# Designing a nanobody against a serine aminopeptidase S33 domain

A surface that combines greasy side chains with an accessible β-strand poses a double problem: a binder must cover the hydrocarbon while satisfying the backbone's hydrogen bonds. The site considered here, on a serine aminopeptidase S33 domain-containing protein from *Aphanomyces astaci*, offers such a strand alongside two helices. All structures are computed, and changes in binding reflect a model's assessment of each interface rather than measurements.

Target sequence: MAAFHQLPFTKFARSTGQHIAYSKLDPSVASTSASRTFVCVADLGEIRYTYRFLAPLLAQAGHTAYMVDLRGMGDSSSRYSSYSVESCTEDIDALVESIASPVA

Starting nanobody: QVQLQESGGGLVQAGGSLRLSCTTSGLTSSIFMISWFRQAPGEEREFVGAILVASGYTDYADSVKGRFTISRDNAKNTFYLQMNSLKTEDTAVYYCAAILSSRGRIVILRFYWGQGTQVTVSS

Folding the sequences together gives this model.
Amino acid sequence: MAAFHQLPFTKFARSTGQHIAYSKLDPSVASTSASRTFVCVADLGEIRYTYRFLAPLLAQAGHTAYMVDLRGMGDSSSRYSSYSVESCTEDIDALVESIASPVA
Amino acid sequence: QVQLQESGGGLVQAGGSLRLSCTTSGLTSSIFMISWFRQAPGEEREFVGAILVASGYTDYADSVKGRFTISRDNAKNTFYLQMNSLKTEDTAVYYCAAILSSRGRIVILRFYWGQGTQVTVSS
């Protein structure tokens, strides 16, 4: 069974027809004032599934975890014009901003 | 950036013990977690165990629970994987990985990998 490619994901739109894939894990216990949101970014050459053991630990501690594929990796789009560190950082910053400022 | 160097791998007989080291340098104050993974030829990289740096909380894969222990030194720049009651199934390249965090309400975690150290358990 090829479990890596079957991990459900959400598409976060970045440019026309391009997205960054992430999987969100909700807290498994009630959140507190100490609860935080973790954006777990897979390293270049890896995919978000690398966080499959960490994310449940975060959820058990009352945190939210997002496991993210960088552009060109895993379930993220691979038709970007740039794969620079700056472009990858912009993707993560945009996702973080979306998380911090949800639609009211 | 953080740099990781594993050491302590080698050949050991089944039932024996071995201690792996993961020495960290660079931006070490941002280390959120140190974890150990292993990979045997033709298999996917497998989680072995992890330590959350601030709390000292550890967790282990079921296959190594009770036999492997993660610890750290007083300087907190070296982490250890103590492997006891070794089995031939434990033969693999062992990798340490650091997960760094950013500050703030939303924390960004990124993996940094070492180069690996070979552990061979002979029967």

Numbering runs sequentially along each chain, not by an antibody scheme. The binder's CDR3 pairs with the target strand from Thr37 to Val41, while CDR1 and CDR2 meet the helix bearing Leu54, Leu57 and Leu58. Every mutation is in the binder and is made on the running best, initially this starting sequence.

## 1. Positions 107 and 111

Two CDR3 mutations come together: valine 107 to leucine and phenylalanine 111 to tryptophan. Val107 pairs with the backbone of target Thr37 and Val39 and rests on Phe38; Phe111 touches target Tyr51. In this binder, the mutations reduce predicted binding. No reliable pose emerges, so neither enlargement can be singled out.

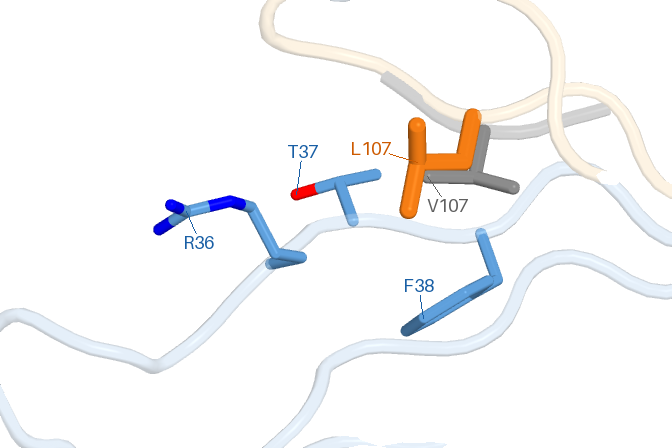
Valine 107 to leucine beside target Arg36, Thr37 and Phe38, with the old side chain gray, the new orange and target residues blue. Here and below, any dashes link polar atoms that lie close in one sampled model; the text counts only contacts that most of the models share.

## 2. Position 33

Methionine 33 to phenylalanine alters a CDR1 residue lying against target Leu54. With this mutation, the binder is predicted to grip the target worse. Its placement is uncertain, leaving no contacts to explain why.

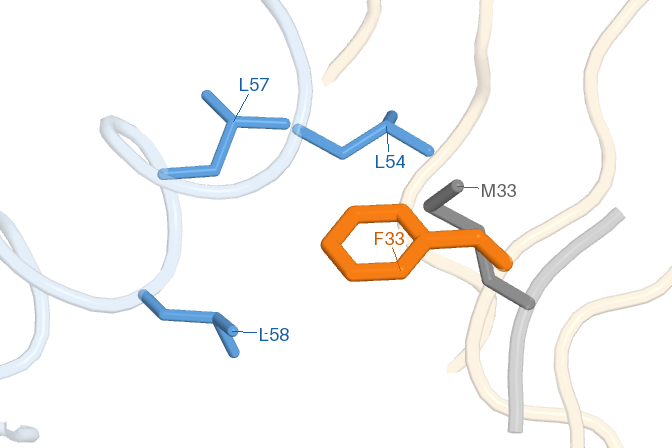
Methionine 33 to phenylalanine near target Leu54, Leu57 and Leu58.

## 3. Positions 104 and 106

This design combines glycine 104 to leucine with isoleucine 106 to leucine. Gly104's backbone hydrogen-bonds to target Arg36, and Ile106 meets Val96, Ile99 and Ala100 on the target's other helix. The variant is predicted to be affinity-lowering, and has no dependable pose. Lost flexibility or altered branching could be responsible.

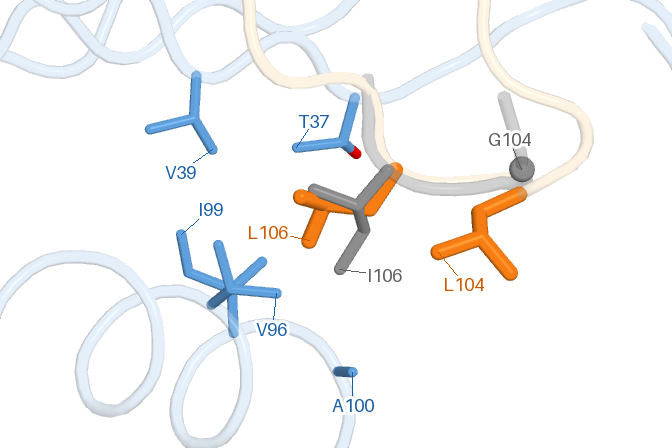
The leucine mutations at 104 and 106, with target Thr37, Val96, Ile99 and Ala100.

## 4. Positions 57 and 107

Tyrosine 57 to isoleucine changes a CDR2 residue that grazes target Leu57, while valine 107 to phenylalanine changes the strand residue on target Phe38. The binder bearing both underperforms the running best in prediction, without a trustworthy pose. Both enlargements of Val107 may disturb strand pairing, although neither is tested alone.

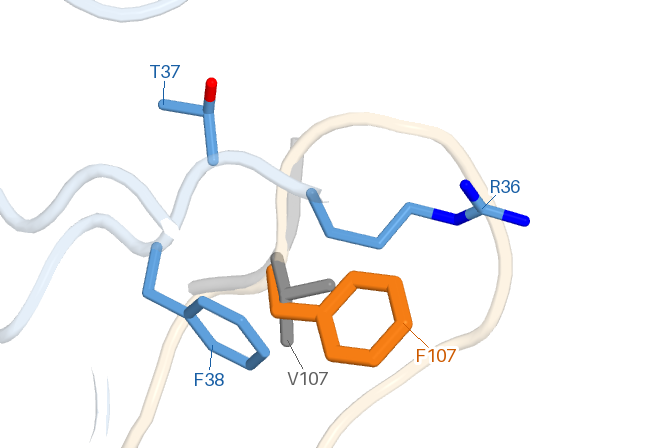
Valine 107 to phenylalanine beside target Arg36, Thr37 and Phe38.

## 5. Positions 105 and 108

Arginine 105 to methionine accompanies isoleucine 108 to tyrosine. Arg105 pairs with target Thr37 through its backbone; Ile108 contacts target Ile92 and Val96. Here the mutations weaken modelled binding, and the complex is unresolved. Tyrosine may be too bulky for this aliphatic patch.

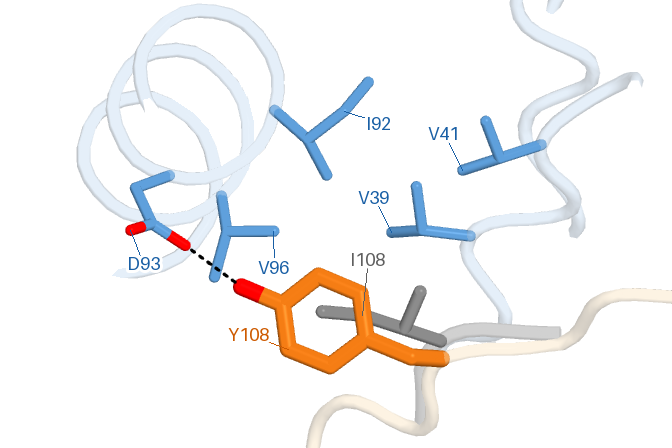
Isoleucine 108 to tyrosine among target Val39, Val41, Ile92 and Val96.

## 6. Positions 108 and 109

Isoleucine 108 to tyrosine, at the same patch, now joins leucine 109 to lysine. Leu109 touches target Phe38 and Cys40, and its backbone bonds to Val39, Val41 and Tyr51. With these mutations, the expected grip is poorer. No credible pose appears; burying lysine's charge could be costly, but the tyrosine confounds the comparison.

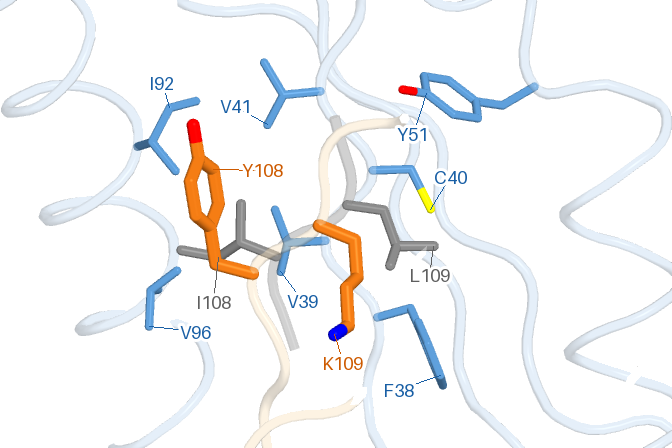
Leucine 109 to lysine and isoleucine 108 to tyrosine, with target Phe38, Cys40, Tyr51 and Ile92.

## 7. Positions 109 and 110

Leucine 109 to tyrosine, against target Phe38 and Cys40, is paired with arginine 110 to tyrosine, where the arginine only brushes target Val41 and Tyr51. The model classes this variant as affinity-lowering and cannot place it confidently. Two rings might crowd the paired strands.

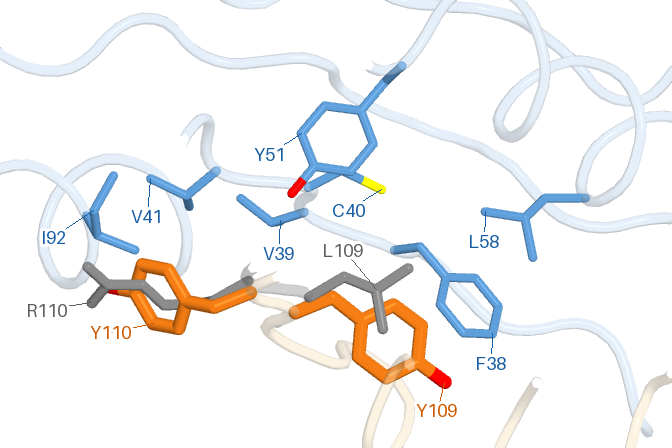
The tyrosine mutations at 109 and 110, with target Phe38, Cys40, Val41 and Tyr51.

## 8. Position 109

Leucine 109 to alanine shortens the side chain facing target Phe38 and Cys40. The binder bearing it is predicted to outperform the running best by far, and replaces it. Ala109 keeps the backbone bonds to Val39 and Val41 and the Cys40 contact, but relinquishes Phe38 and Tyr51. A methyl group probably lets the strands settle together more easily, consistent with the results for lysine and tyrosine.

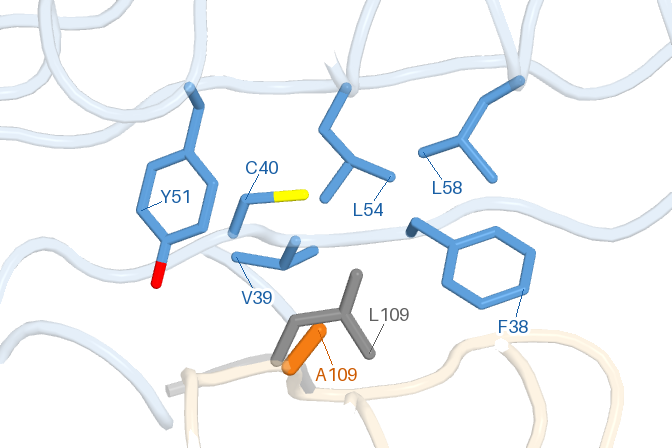
Leucine 109 to alanine beside target Phe38, Val39, Cys40 and Tyr51.

## 9. Position 103

Arginine 103 to serine changes a CDR3 residue in marginal contact with target Arg36. In this binder, the mutation leaves predicted binding essentially unaltered and is not retained. Serine makes equally scant contact, suggesting that this side chain contributes little.

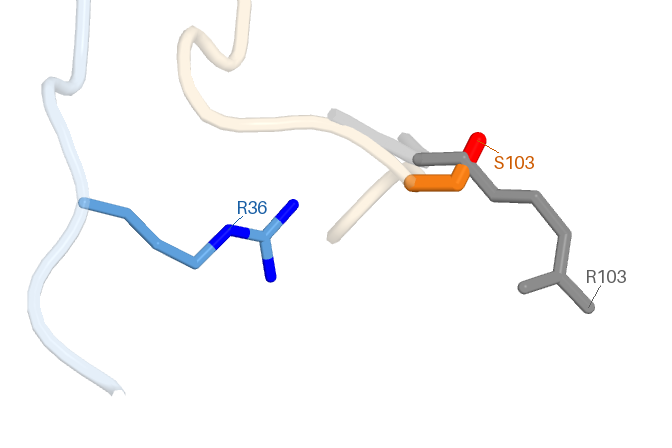
Arginine 103 to serine near target Arg36.

## 10. Positions 55 and 108

Serine 55 to glutamate changes a CDR2 residue with no steady partner; isoleucine 108 to valine trims the side chain on target Ile92 and Val96. With both, the binder is predicted to grip better and becomes the running best. Glu55 skims target His63, and Val108 keeps only Ile92. Valine may ease the fit while still favoring a strand, but the credit cannot be divided.

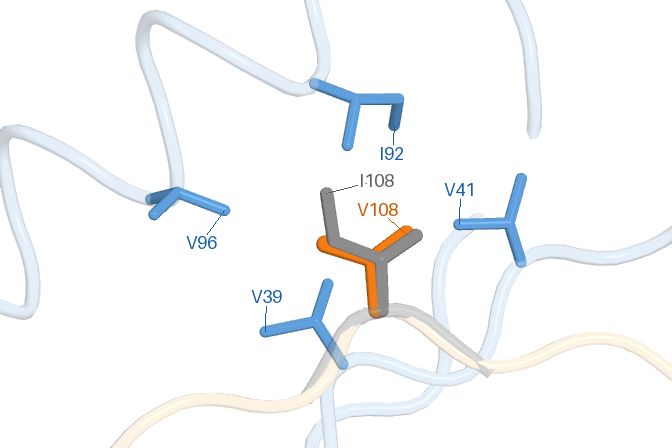
Isoleucine 108 to valine among target Val39, Val41, Ile92 and Val96.

## 11. Position 102

Serine 102 to aspartate introduces charge where the CDR3 backbone bonds to target Arg36. The variant is predicted to be affinity-preserving and is set aside. That bond survives, presumably because it needs no particular side chain, and no salt bridge to Arg36 appears. Elsewhere, binder Arg45 loses its salt bridge to target Glu46.

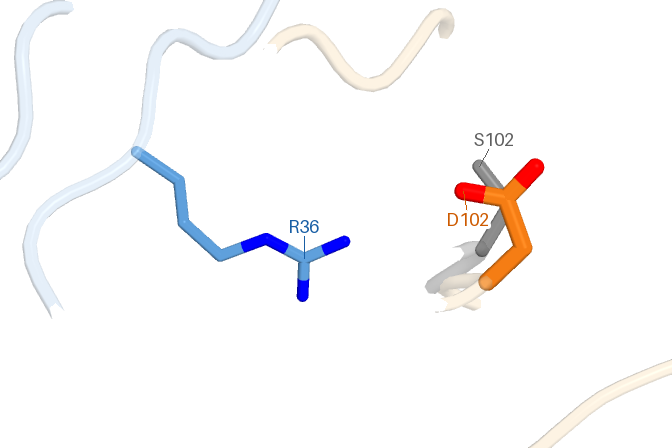
Serine 102 to aspartate near target Arg36.

## 12. Position 108

Valine 108 to methionine lengthens the side chain on target Ile92. The binder bearing it falls short of the running best in predicted binding. Met108 adds target Val39 and further contacts form elsewhere, while binder Tyr57 loses a hydrogen bond to target Gln60. Extra contact evidently need not help; a compact, β-branched residue may support the strand better.

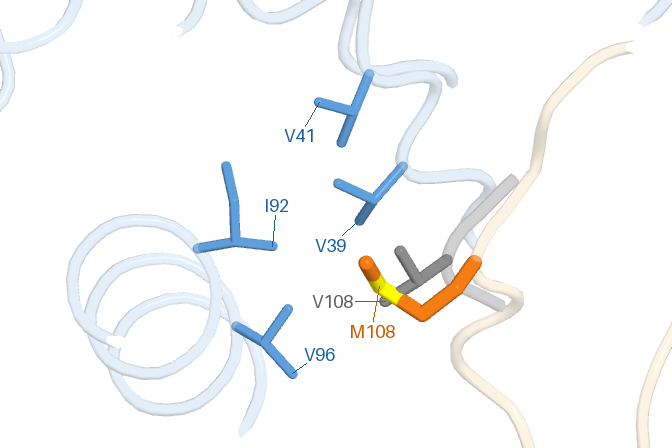
Valine 108 to methionine among target Val39, Val41, Ile92 and Val96.

## 13. Positions 101 and 104

Serine 101 to glycine and glycine 104 to glutamate alter two residues that hydrogen-bond to target Arg36. In this binder, they make little difference to computed binding and are not kept. Gly101 has no steady contact, while Glu104 preserves the backbone bond. This edge seems tolerant, though opposing effects could cancel.

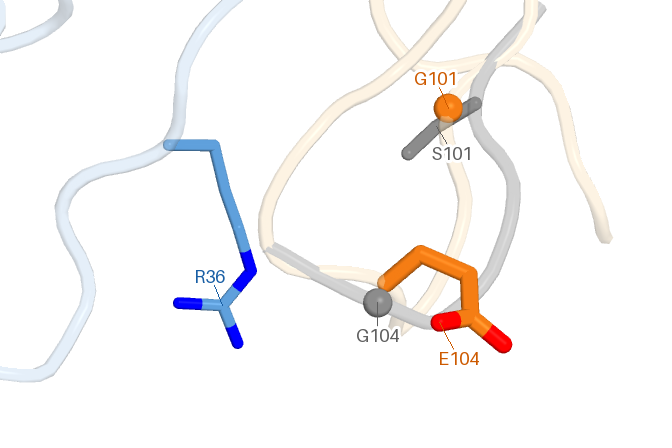
Glycine 104 to glutamate and serine 101 to glycine near target Arg36.

## 14. Positions 32 and 33

Phenylalanine 32 to valine accompanies methionine 33 to phenylalanine. Phe32 touches target Phe38 and Leu58; Met33 touches target Leu54. With this pair, the binder's predicted grip is far better, making it the running best.

Val32 keeps Phe38, while Phe33 spans Leu54, Leu57 and Leu58. Binder Phe47 and Ala50 gain target Leu54, and binder Leu52 gains Leu58. Binder Ile99 leaves Leu54, and the polar bonds of binder Arg45 and Tyr57 disappear. Since Phe33 alone fared worse in design 2, shrinking its neighbor plausibly makes room for the ring, although the intervening mutations could also matter.

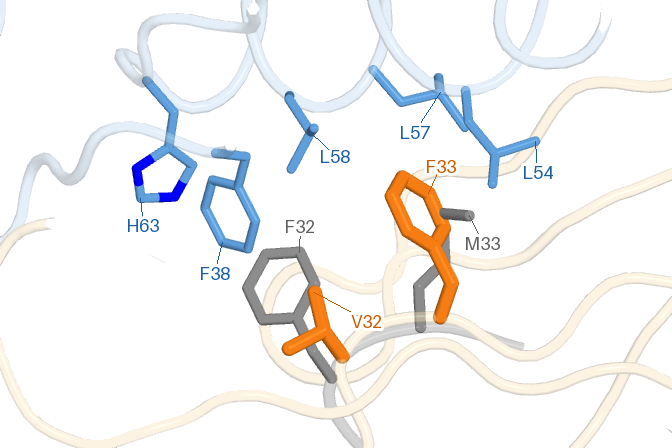
Methionine 33 to phenylalanine and phenylalanine 32 to valine, with target Phe38, Leu54, Leu57 and Leu58.

## 15. Positions 105 and 111

Arginine 105 to methionine is combined with phenylalanine 111 to aspartate. Arg105 pairs with target Thr37; Phe111 now covers target Tyr51 and Leu54. The variant is predicted to be strongly affinity-lowering. The pose shifts: Met105 pairs with target Val39, Asp111 has no steady partner, and binder Val32, Phe47 and Ala50 lose hydrophobic contacts. New contacts elsewhere do not compensate. Replacing a ring with a charge may remove an anchor, but neither mutation is isolated.

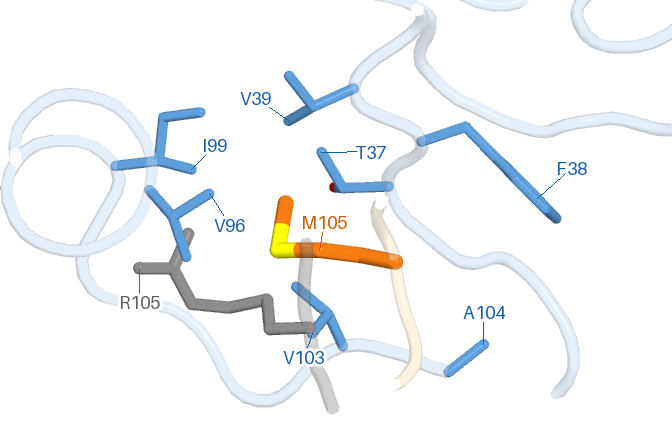
Arginine 105 to methionine near target Thr37, Val39 and Val96, with the old binder laid onto the new pose.

## 16. Positions 33 and 109

Phenylalanine 33 to methionine changes the residue spanning the three target leucines, and alanine 109 to proline changes one paired with target Val39 and Val41. The binder bearing both is predicted to underperform the running best severely. Pro109 touches Phe38 and Cys40 but loses both backbone bonds, probably because proline lacks an amide hydrogen and distorts strands. Met33 misses Leu58, and binder Phe47, Ala50 and Phe111 leave Leu54, so both mutations may contribute.

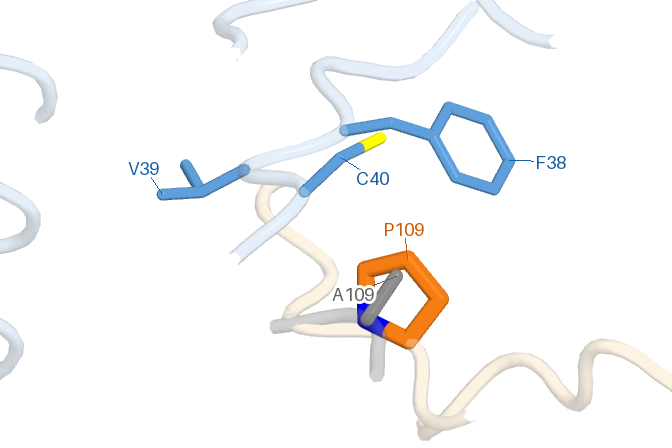
Alanine 109 to proline beside target Phe38, Val39 and Cys40.

## 17. Positions 105 and 106

Arginine 105 to lysine joins isoleucine 106 to arginine. Arg105 pairs with target Thr37, and Ile106 lies on target Val96, Ile99 and Ala100. In this binder, the mutations sharply reduce predicted binding. Lys105 retains the pairing and adds bonds to the backbone of target Ser33 and Ser35. Arg106 touches Thr37 and Ala100 but abandons Val96 and Ile99, and binder Ala50 loses target Leu54. Charge at the hydrophobic patch is the likelier cause, though it is not tested separately.

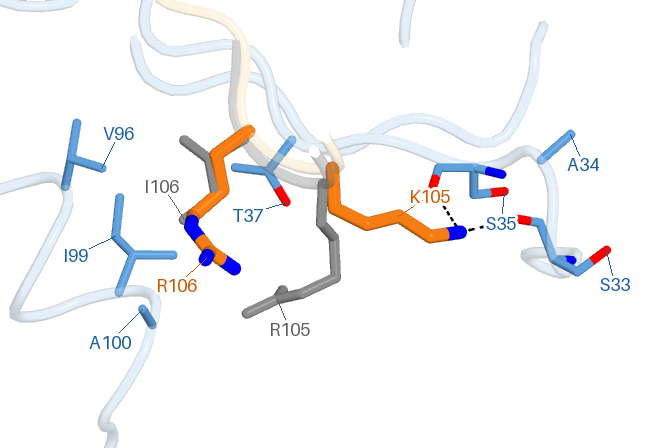
Arginine 105 to lysine and isoleucine 106 to arginine, with target Ser33, Ser35, Thr37, Val96 and Ile99.

## What the predictions favor

The best overall is design 14, which carries Val32, Phe33, Glu55, Val108 and Ala109. Its modelled interface is confident, and its predicted binding far exceeds the starting nanobody's.

Final nanobody: QVQLQESGGGLVQAGGSLRLSCTTSGLTSSIVFISWFRQAPGEEREFVGAILVAEGYTDYADSVKGRFTISRDNAKNTFYLQMNSLKTEDTAVYYCAAILSSRGRIVVARFYWGQGTQVTVSS

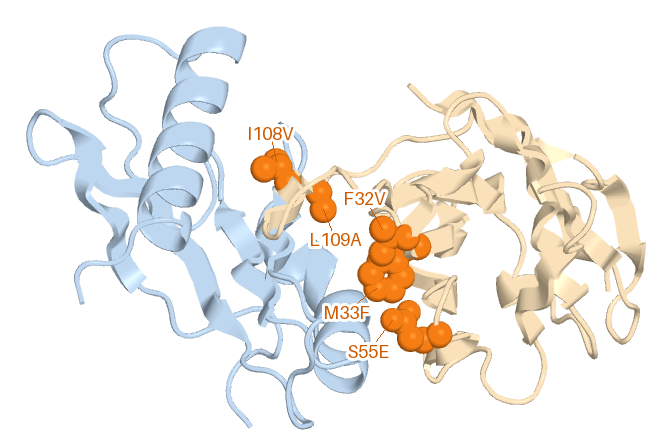
The final complex, with the target pale blue, the binder pale orange and side chains that differ from the start as orange spheres.

The predictions favor a CDR3 strand whose residues 105, 107 and 109 pair with target Thr37, Val39 and Val41. Its side chains are best kept compact and nonpolar at 107 to 109: valine on target Phe38, valine on Ile92 and alanine on Cys40. Binder Ile106 supplies aliphatic cover for target Val96, Ile99 and Ala100.

The target's leucine-bearing helix favors broad hydrophobic cover, from binder Phe33 beside a small residue 32, supported by Phe47, Ala50, Leu52 and Phe111. The loop at 101 to 104, near target Arg36, tolerates several polar mutations without predicted gain. The designs argue against bulk at 107 to 109, proline in the paired strand, and charge at 106, 109 or 111, although most of these warnings rest on paired mutations.